The target is an ASCH domain-containing protein from Alphaproteobacteria.

Target sequence: MTDLPKLALSIRQPWAWAIINAGKDIENRSRPTKQRGLICIHAAKALPPVKYLLDCYEVTRITGRDNMPPKLADDFHRGGIIGTAEIVDCVETSESPWFFGRFGFVLRNVQPVDFIPVKGALGFFDWRNNLVVK

Starting nanobody, numbered sequentially along the chain: QVQLQESGGGLVQPGGSLRLSCAASGLTFDKIIMSWYRQAPGKERELVATTSYNADYAQYADSVKGRFTISRDNAKNTVSLQMNSLKPEDTAVYYCNLYIRESGKIEEYWGQGTQVTVSS

Predicted complex (target, then binder):
């Protein structure tokens, strides 16, 4: 059995990848949250192709990676849980280069998790209810 | 100033092929995203294919996968759409779309459109 947090948050690529792999410490949202503690990071299945490319170029700009390949975030890492993070704060201003929304969920203690197929949902959700089963 | 010019549209029979081309002119900028959209009468404009300037990445609408191929020639500032096995439902005005980064700012440009008609 997995000892993962109950709640997950669905995040589009490449941003979910960047949380796990590139030091992205802010999740940008239009609404604040009182949620704190460990959550699962769910990589959303939806991949609007033009928006995805624009966002990949932004990750490249922030991290200095000249060669961020768009496909690395695609091939195995959509429609499921890819890691965990701890929400420690919700801010309206930040010096983080990853902050560009109205509200930022401040993330710490990031850990990768072997991919778990899960159907996404809006907001924070109990991911065990959404397992992709055969 | 960036200008986009599409060419290669026309009338073709079902099962036929066309190659659309889009030439970009103007001052040199970092090009980042090149796309083809289409709009059929009475329908919303839809993405057909997209690619990036610097990566082997291409995405296609489900209705065109396996039939259409987007390609680019960065030295000539062109993007092309090879359209094979054309069907009447491919009839639309096809638009070239380009995102460019200039002085850290991303700007979007559209072509004027080229008509593709697939009819017996």
């Amino acid at each position: 059995m997995t000892d993962l947090p109950k709640l997950a948050l669905s995040i589009r690529q490449p941003w979910a990848w960047a949380i796990i792999n590139a030091g992205k410490d802010i999740e940008n949202r239009s609404r604040p949250t009182k949620q704190r503690g460990l959550i699962c990071i769910h990589a959303a299945k939806a991949l609007p192709p033009v928006k995805y490319l624009l966002d990949c170029y932004e990750v490249t700009r922030i991290t200095g990676r000249d060669n961020m390949p768009p496909k690395l975030a695609d091939d195995f890492h959509r429609g499921g849980i890819i890691g965990t993070a701890e929400i420690v704060d919700c801010v309206e201003t930040s010096e983080s280069p990853w902050f560009f929304g109205r509200f930022g969920f401040v993330l710490r203690n990031v850990q990768p998790v072997d991919f778990i197929p899960v159907k996404g949902a809006l907001g924070f959700f109990d991911w065990r209810n959404n397992l992709v089963v055969k | 100033q960036v200008q986009l010019q599409e060419s290669g549209g026309g009338l073709v029979q079902p099962g036929g092929s066309l190659r659309l081309s889009c030439a970009a002119s103007g001052l040199t900028f970092d090009k980042i995203i090149m796309s083809w959209y289409r709009q059929a009468p009475g329908k919303e404009r839809e993405l057909v294919a997209t690619t990036s300037y610097n990566a082997d990445y291409a995405q296609y609408a489900d209705s065109v996968k396996g039939r259409f191929t987007i390609s680019r020639d960065n030295a000539k500032n062109t993007v092309s759409l090879q359209m094979n096995s054309l069907k009447p439902e491919d009839t639309a005005v096809y638009y070239c779309n380009l995102y460019i980064r200039e002085s850290g700012k991303i700007e979007e440009y559209w072509g004027q459109g080229t008509q593709v008609t697939v009819s017996s």

Every structure and every judgment of binding here came from computation rather than measurement.

The first mutant brought two changes to the binder, K31R and A58S. The predicted outcome for binding was essentially no change. In CDR1, the arginine reached target Y57, where the lysine had made no steady contact. Position 58 in CDR2 stayed clear of the target with either side chain. The added contact brought no evident benefit, and the starting design remained the running best.

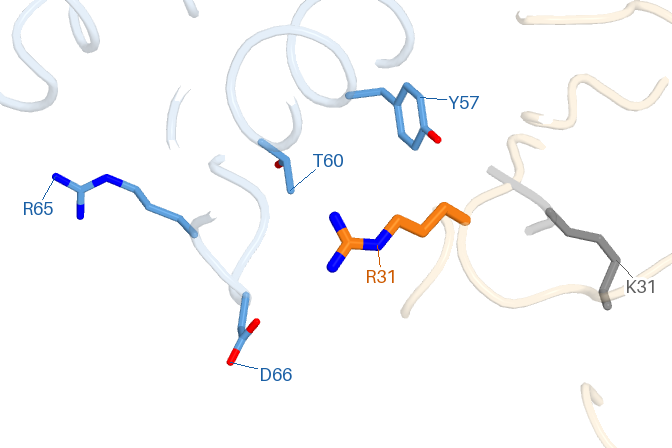
K31R near target Y57, T60, R65 and D66, with the old binder overlaid on the new pose, the old side chain gray, the new one orange and target residues blue. Throughout, dashed lines are the polar contacts of just the one model drawn; some don't hold up in repeat predictions, and the text doesn't count them.

The mutant combining I32L, I33F, S35I and Y57I was expected to bind far more weakly than the running best. Binder I32 had rested against target Y57 and made a backbone hydrogen bond to it, while S35 had only grazed target V50. Binder I33 had covered target L53 and L54, and binder Y57 had lain against target Y52 and L53. Much of this hydrophobic surface was reshaped at once, and no reliable pose emerged to show which mutation mattered.

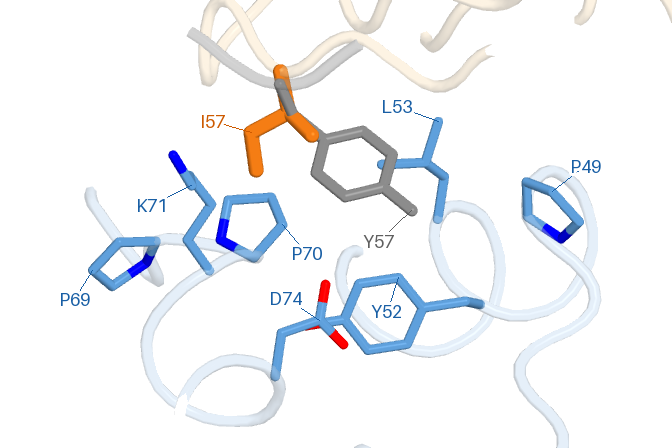
Y57I overlaid on the earlier pose, near target P49, Y52, L53 and P69.

With T50S, N54Y, D56N and Y57Q, the modelled affinity was far lower than that of the running best. The mutant could not be placed confidently. Binder N54 and D56 had made little or no contact, but T50 had sat against target P49 and V50. Removing its methyl group and replacing the Y57 ring with a polar amide may have left too little nonpolar surface facing the target.

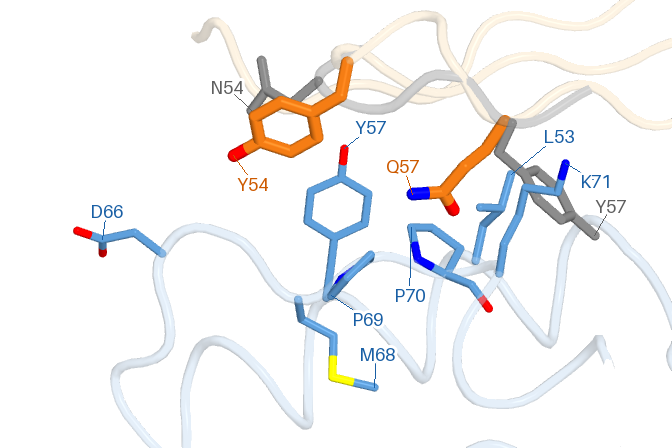
Y57Q and N54Y overlaid on the earlier pose, near target L53, Y57, M68 and P69.

Next, S52M and Y57I were made in CDR2. The computed result was a steep decline in binding. Both original residues had touched target L53, and the mutant had no dependable pose. Methionine may have crowded a space suited to serine, while isoleucine, though hydrophobic, lacked the broad, flat face of tyrosine.

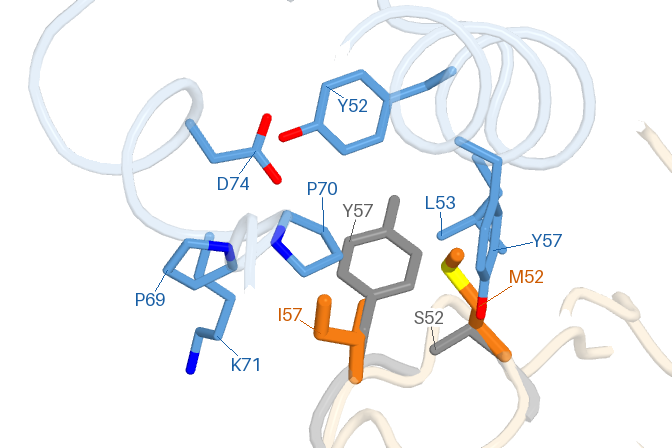
Y57I and S52M overlaid on the earlier pose, near target Y52, L53 and Y57.

The I32V and I106V mutant was predicted to bind much less well than the running best. Binder I32 had contacted target Y57, and I106 in CDR3 had contacted target L54. Each mutation removed just one carbon, yet the pose became uncertain. The original contacts did not readily explain so large an effect.

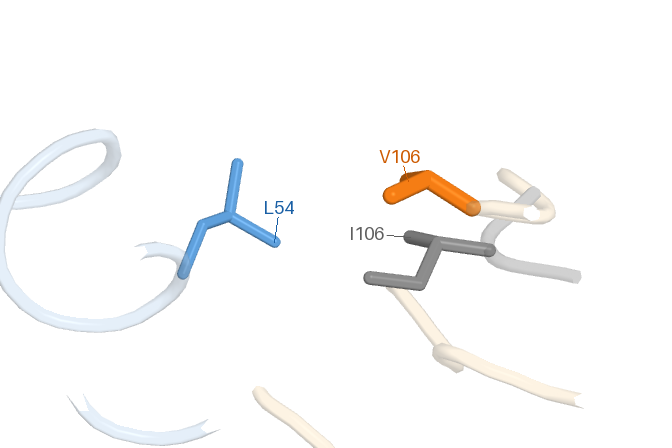
I106V beside target L54.

For S52T, D56T, Y99F and I106L together, the predicted affinity was lower than that of the running best. Binder T52 still met target L53, F99 still met target V50 and L54, and L106 still met target L54. Position 56 remained out of contact. Since the partners were unchanged, the cause was unclear, although conservative mutations can alter how closely side chains fit.

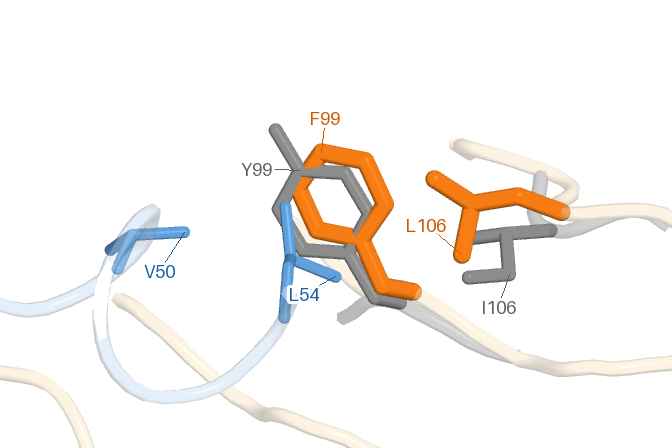
Y99F and I106L beside target V50 and L54.

The binder then received Y53R and Y57A. Modelled binding fell sharply, and no trustworthy pose was found. Binder Y53 had only brushed target Y57, whereas binder Y57 had pressed against target Y52 and L53. Cutting that ring back to a methyl group was a plausible cause, though the new charge at position 53 could also have contributed.

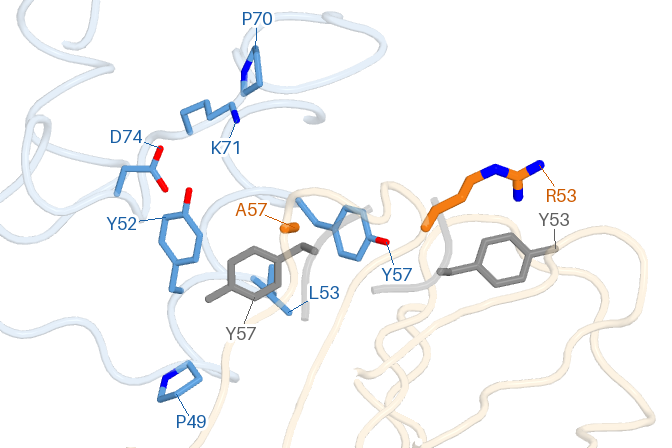
Y57A and Y53R near target Y52, L53 and Y57.

A mutant carrying I32Y and T50W was expected to show far weaker binding than the running best. Large aromatic groups replaced compact side chains that had already been touching the target, I32 at Y57 and T50 at P49 and V50. There may have been too little room for them, but without a credible pose this remained an inference.

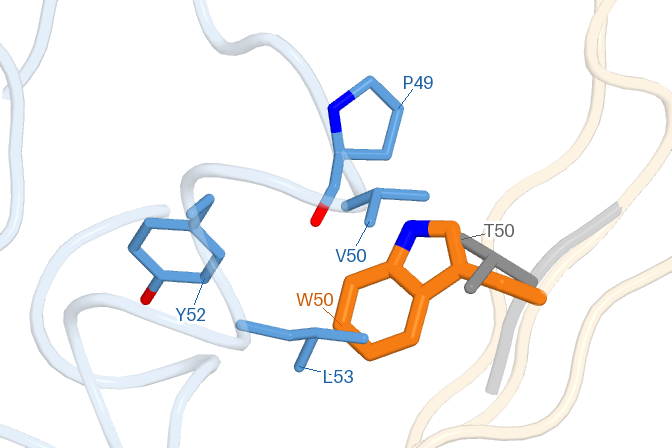
T50W overlaid on the earlier pose, near target P49, V50, Y52 and L53.

The computed affinity of the I33V and S52G mutant was lower than that of the running best. Binder V33 kept the isoleucine's contacts with target L53 and L54, and K31 gained one with target Y57. Glycine at position 52, however, barely reached target L53. Losing the serine side chain may have loosened the packing or made CDR2 more flexible.

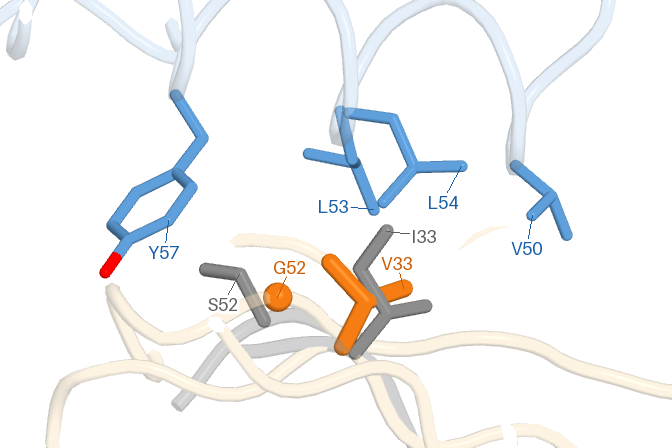
I33V and S52G near target V50, L53, L54 and Y57.

I33V was also paired with Y99V. The predicted outcome for binding was a decline. Binder V99 retained the tyrosine's partners, target V50 and L54, and V33 added target V50 to its own. Binder K31 and Y53 also engaged target Y57, by packing and a backbone hydrogen bond respectively. These contacts did not account for the loss, and showed that more contacts need not mean a better prediction.

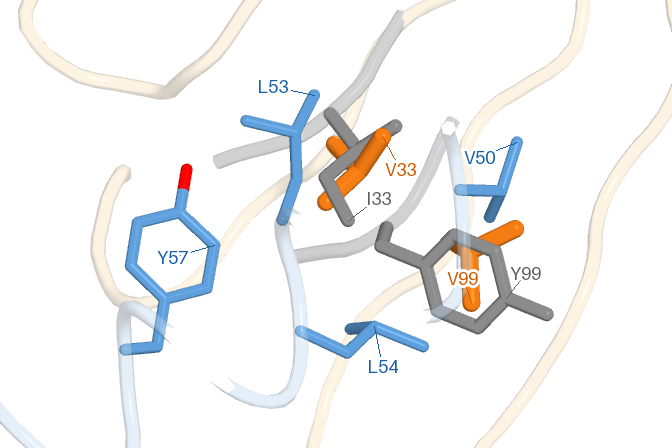
I33V and Y99V near target V50, L53, L54 and Y57.

The S52R and Y57F mutant was predicted to bind more weakly than the running best. Binder F57 preserved the ring's contacts with target Y52 and L53. R52 gave up the serine's packing on target L53 for a salt bridge with target D66, while binder R101 came close to the similarly charged target R61. An exposed salt bridge often contributes little, and it may not have offset the lost packing and the repulsion.

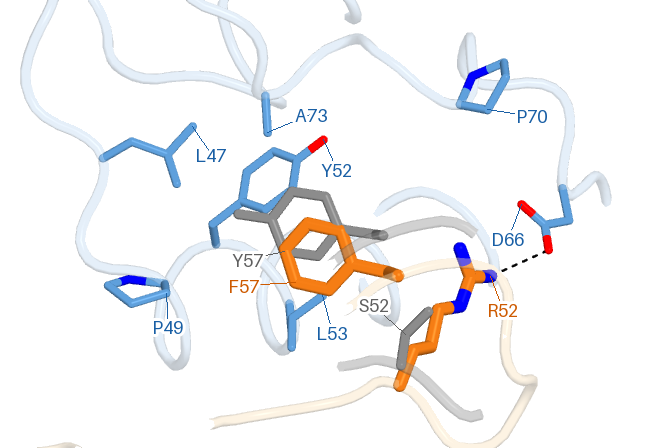
Y57F and S52R near target Y52, L53 and D66.

With I33V and D56R, the modelled affinity was higher than that of the running best. Binder D56 had made no steady contact, but the longer arginine reached a target loop, hydrogen bonding to the backbone of D66 and P69 and lying against N67 and P69. Arginine suits such a site because it can donate hydrogen bonds to several carbonyl groups.

Binder V33 stayed on target L53 and L54, while I32, T50 and S52 gained contacts with target L54, L53 and P69, respectively. The new attachment to the loop suggested D56R as the main contributor, although it was not tested alone. Both mutations were carried forward in the new running best.

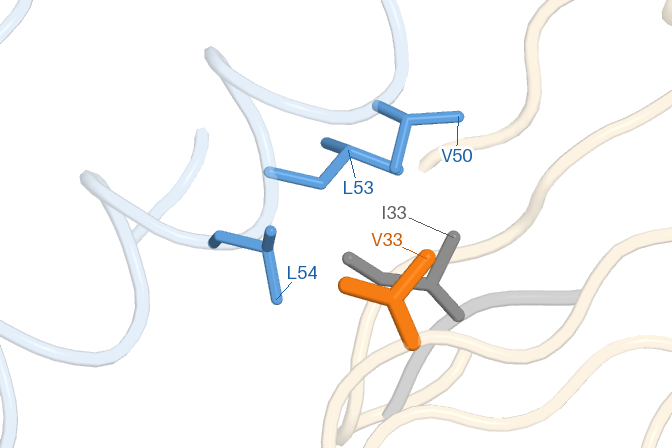
I33V beside target V50, L53 and L54.

To this design were added I32T, Y53W, Y99V and I100R. The computed outcome for binding was an improvement. In the running best, binder Y53 had touched target Y57 and hydrogen bonded to target T60 and D66. Tryptophan instead lay against target C56, Y57, M68 and P69, its broad ring spanning the helix and the neighboring loop. Binder V99 kept target V50 and L54, and the previously uninvolved position 100 now grazed L54. Nearby, binder R101 formed a salt bridge with target D55, although it also approached the positive target K51.

Some contacts were given up. Binder T32 lost the isoleucine's hold on target L54 and Y57, though K31 now touched the latter. Binder T50 left target V50 and L53, and binder N54 lost a hydrogen bond to target D66. The tryptophan packing and the salt bridge plausibly outweighed these losses, but no single mutation could be credited. All four were kept in the running best.

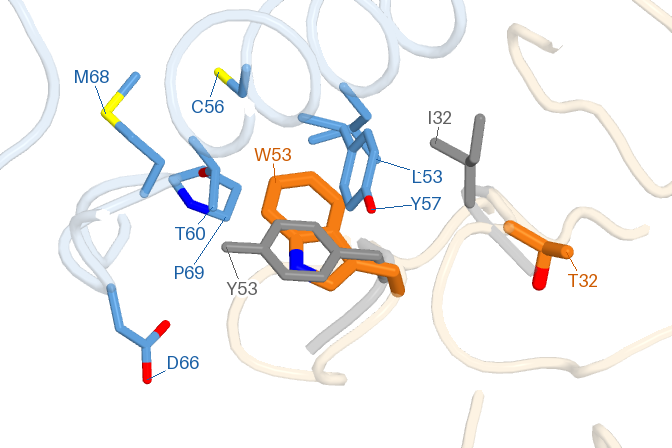
Y53W and I32T near target C56, Y57, M68 and P69.

The mutant with S52G, W53Y, A55P and R56D was expected to bind less well than the running best. Binder Y53 held only target Y57, D56 touched target K71 in place of the arginine's loop contacts, and N54 lost its hydrogen bond to the backbone of target M68. G52 made only glancing contact and P55 no steady one. New hydrogen bonds, including one from binder Y57 to the backbone of target P69, apparently did not make up for the looser hold on the loop.

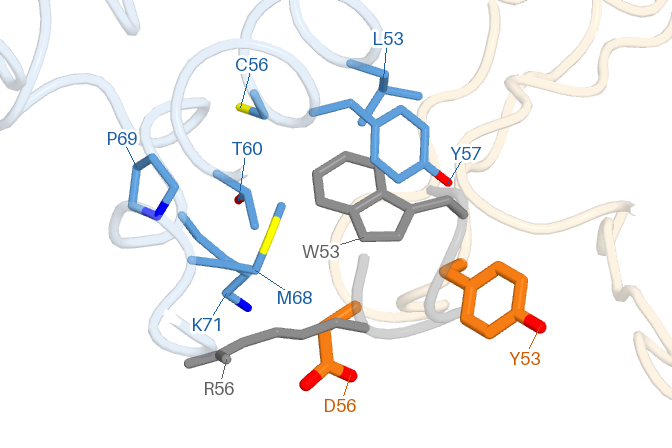
W53Y and R56D near target C56, Y57, M68, P69 and K71.

For T51Y and W53L, the predicted affinity was far lower than that of the running best. Binder position 51 barely met target L53 with either residue, and leucine at position 53 kept none of the tryptophan's contacts. Binder S52, N54 and R56 also lost contacts with target P69, M68 and D66, respectively. Hydrophobicity alone seemed insufficient at position 53, though the bulky Y51 might also have disturbed CDR2.

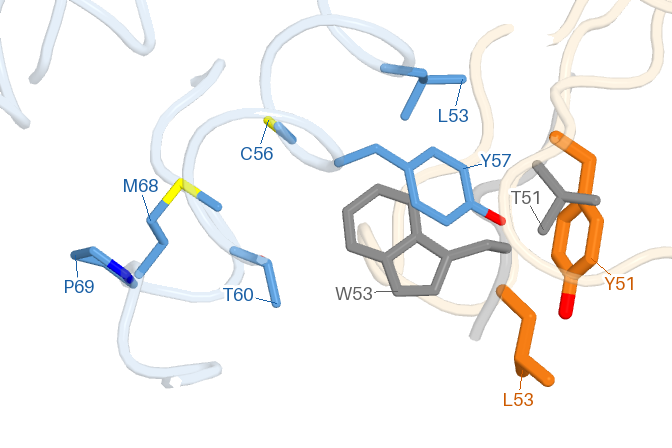
W53L and T51Y near target L53, C56, Y57, M68 and P69.

W53R and Y57V were then introduced together. The modelled outcome for binding was a decline. Binder R53 made only a backbone hydrogen bond to target Y57. Binder V57 kept target L53 but lost the tyrosine's contacts with Y52, P69 and L72. Binder S52, N54 and R56 again lost loop contacts, despite gains at T32, V33 and T50. This suggested that the aromatic rings helped hold CDR2 against the loop.

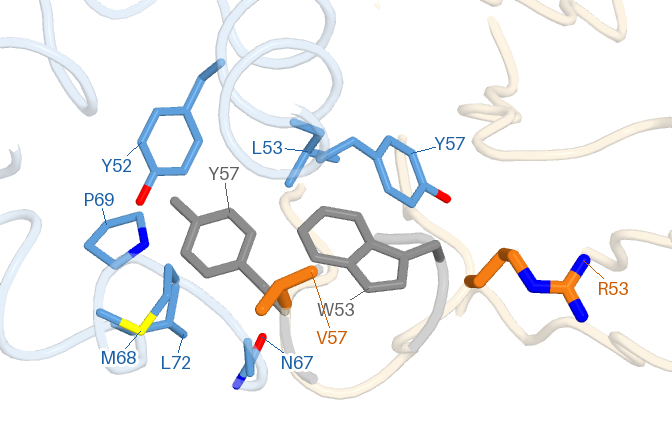
W53R and Y57V near target Y52, L53, Y57, P69 and L72.

The best design overall therefore carried I32T, I33V, Y53W, D56R, Y99V and I100R. It had a confidently modelled interface and was predicted to bind far better than the starting nanobody.

Final sequence: QVQLQESGGGLVQPGGSLRLSCAASGLTFDKTVMSWYRQAPGKERELVATTSWNARYAQYADSVKGRFTISRDNAKNTVSLQMNSLKPEDTAVYYCNLVRRESGKIEEYWGQGTQVTVSS

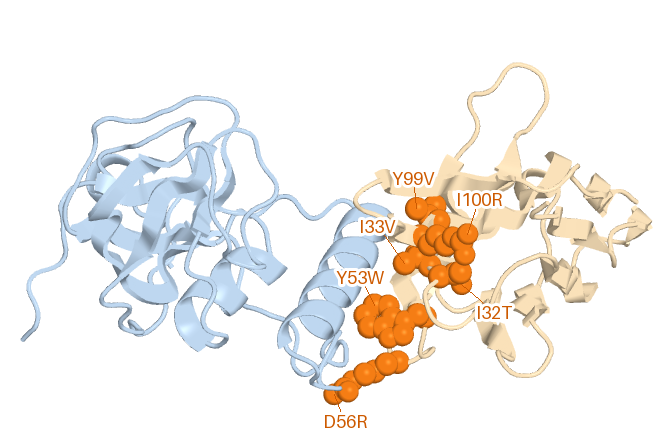
The final complex, with the target pale blue, the binder pale orange and the side chains that differ from the start as orange spheres.

The predictions favored a binder that covered the target's hydrophobic helical face and also held the adjacent loop. On the helix, nonpolar side chains at binder V33, L47, V99 and I106 covered target P49, V50, L53 and L54. The valines at 33 and 99 depended on context, since they appeared in both improved and weakened mutants. Across helix and loop, the predictions favored large aromatic residues, with binder W53 against target C56, Y57, M68 and P69, and binder Y57 against target Y52, L53, P69 and L72. Around these, binder R56 and N54 hydrogen bonded to the loop backbone, and R101 paired with the acidic target D55 and E58.

The predictions disfavored replacing binder Y57, exchanging W53 for leucine, arginine or tyrosine, and returning position 56 to aspartate. They also favored keeping a small serine at 52, threonine at 50 and isoleucine at 106. Because every mutant combined several mutations, these preferences were inferred from recurring patterns and contacts rather than established one position at a time.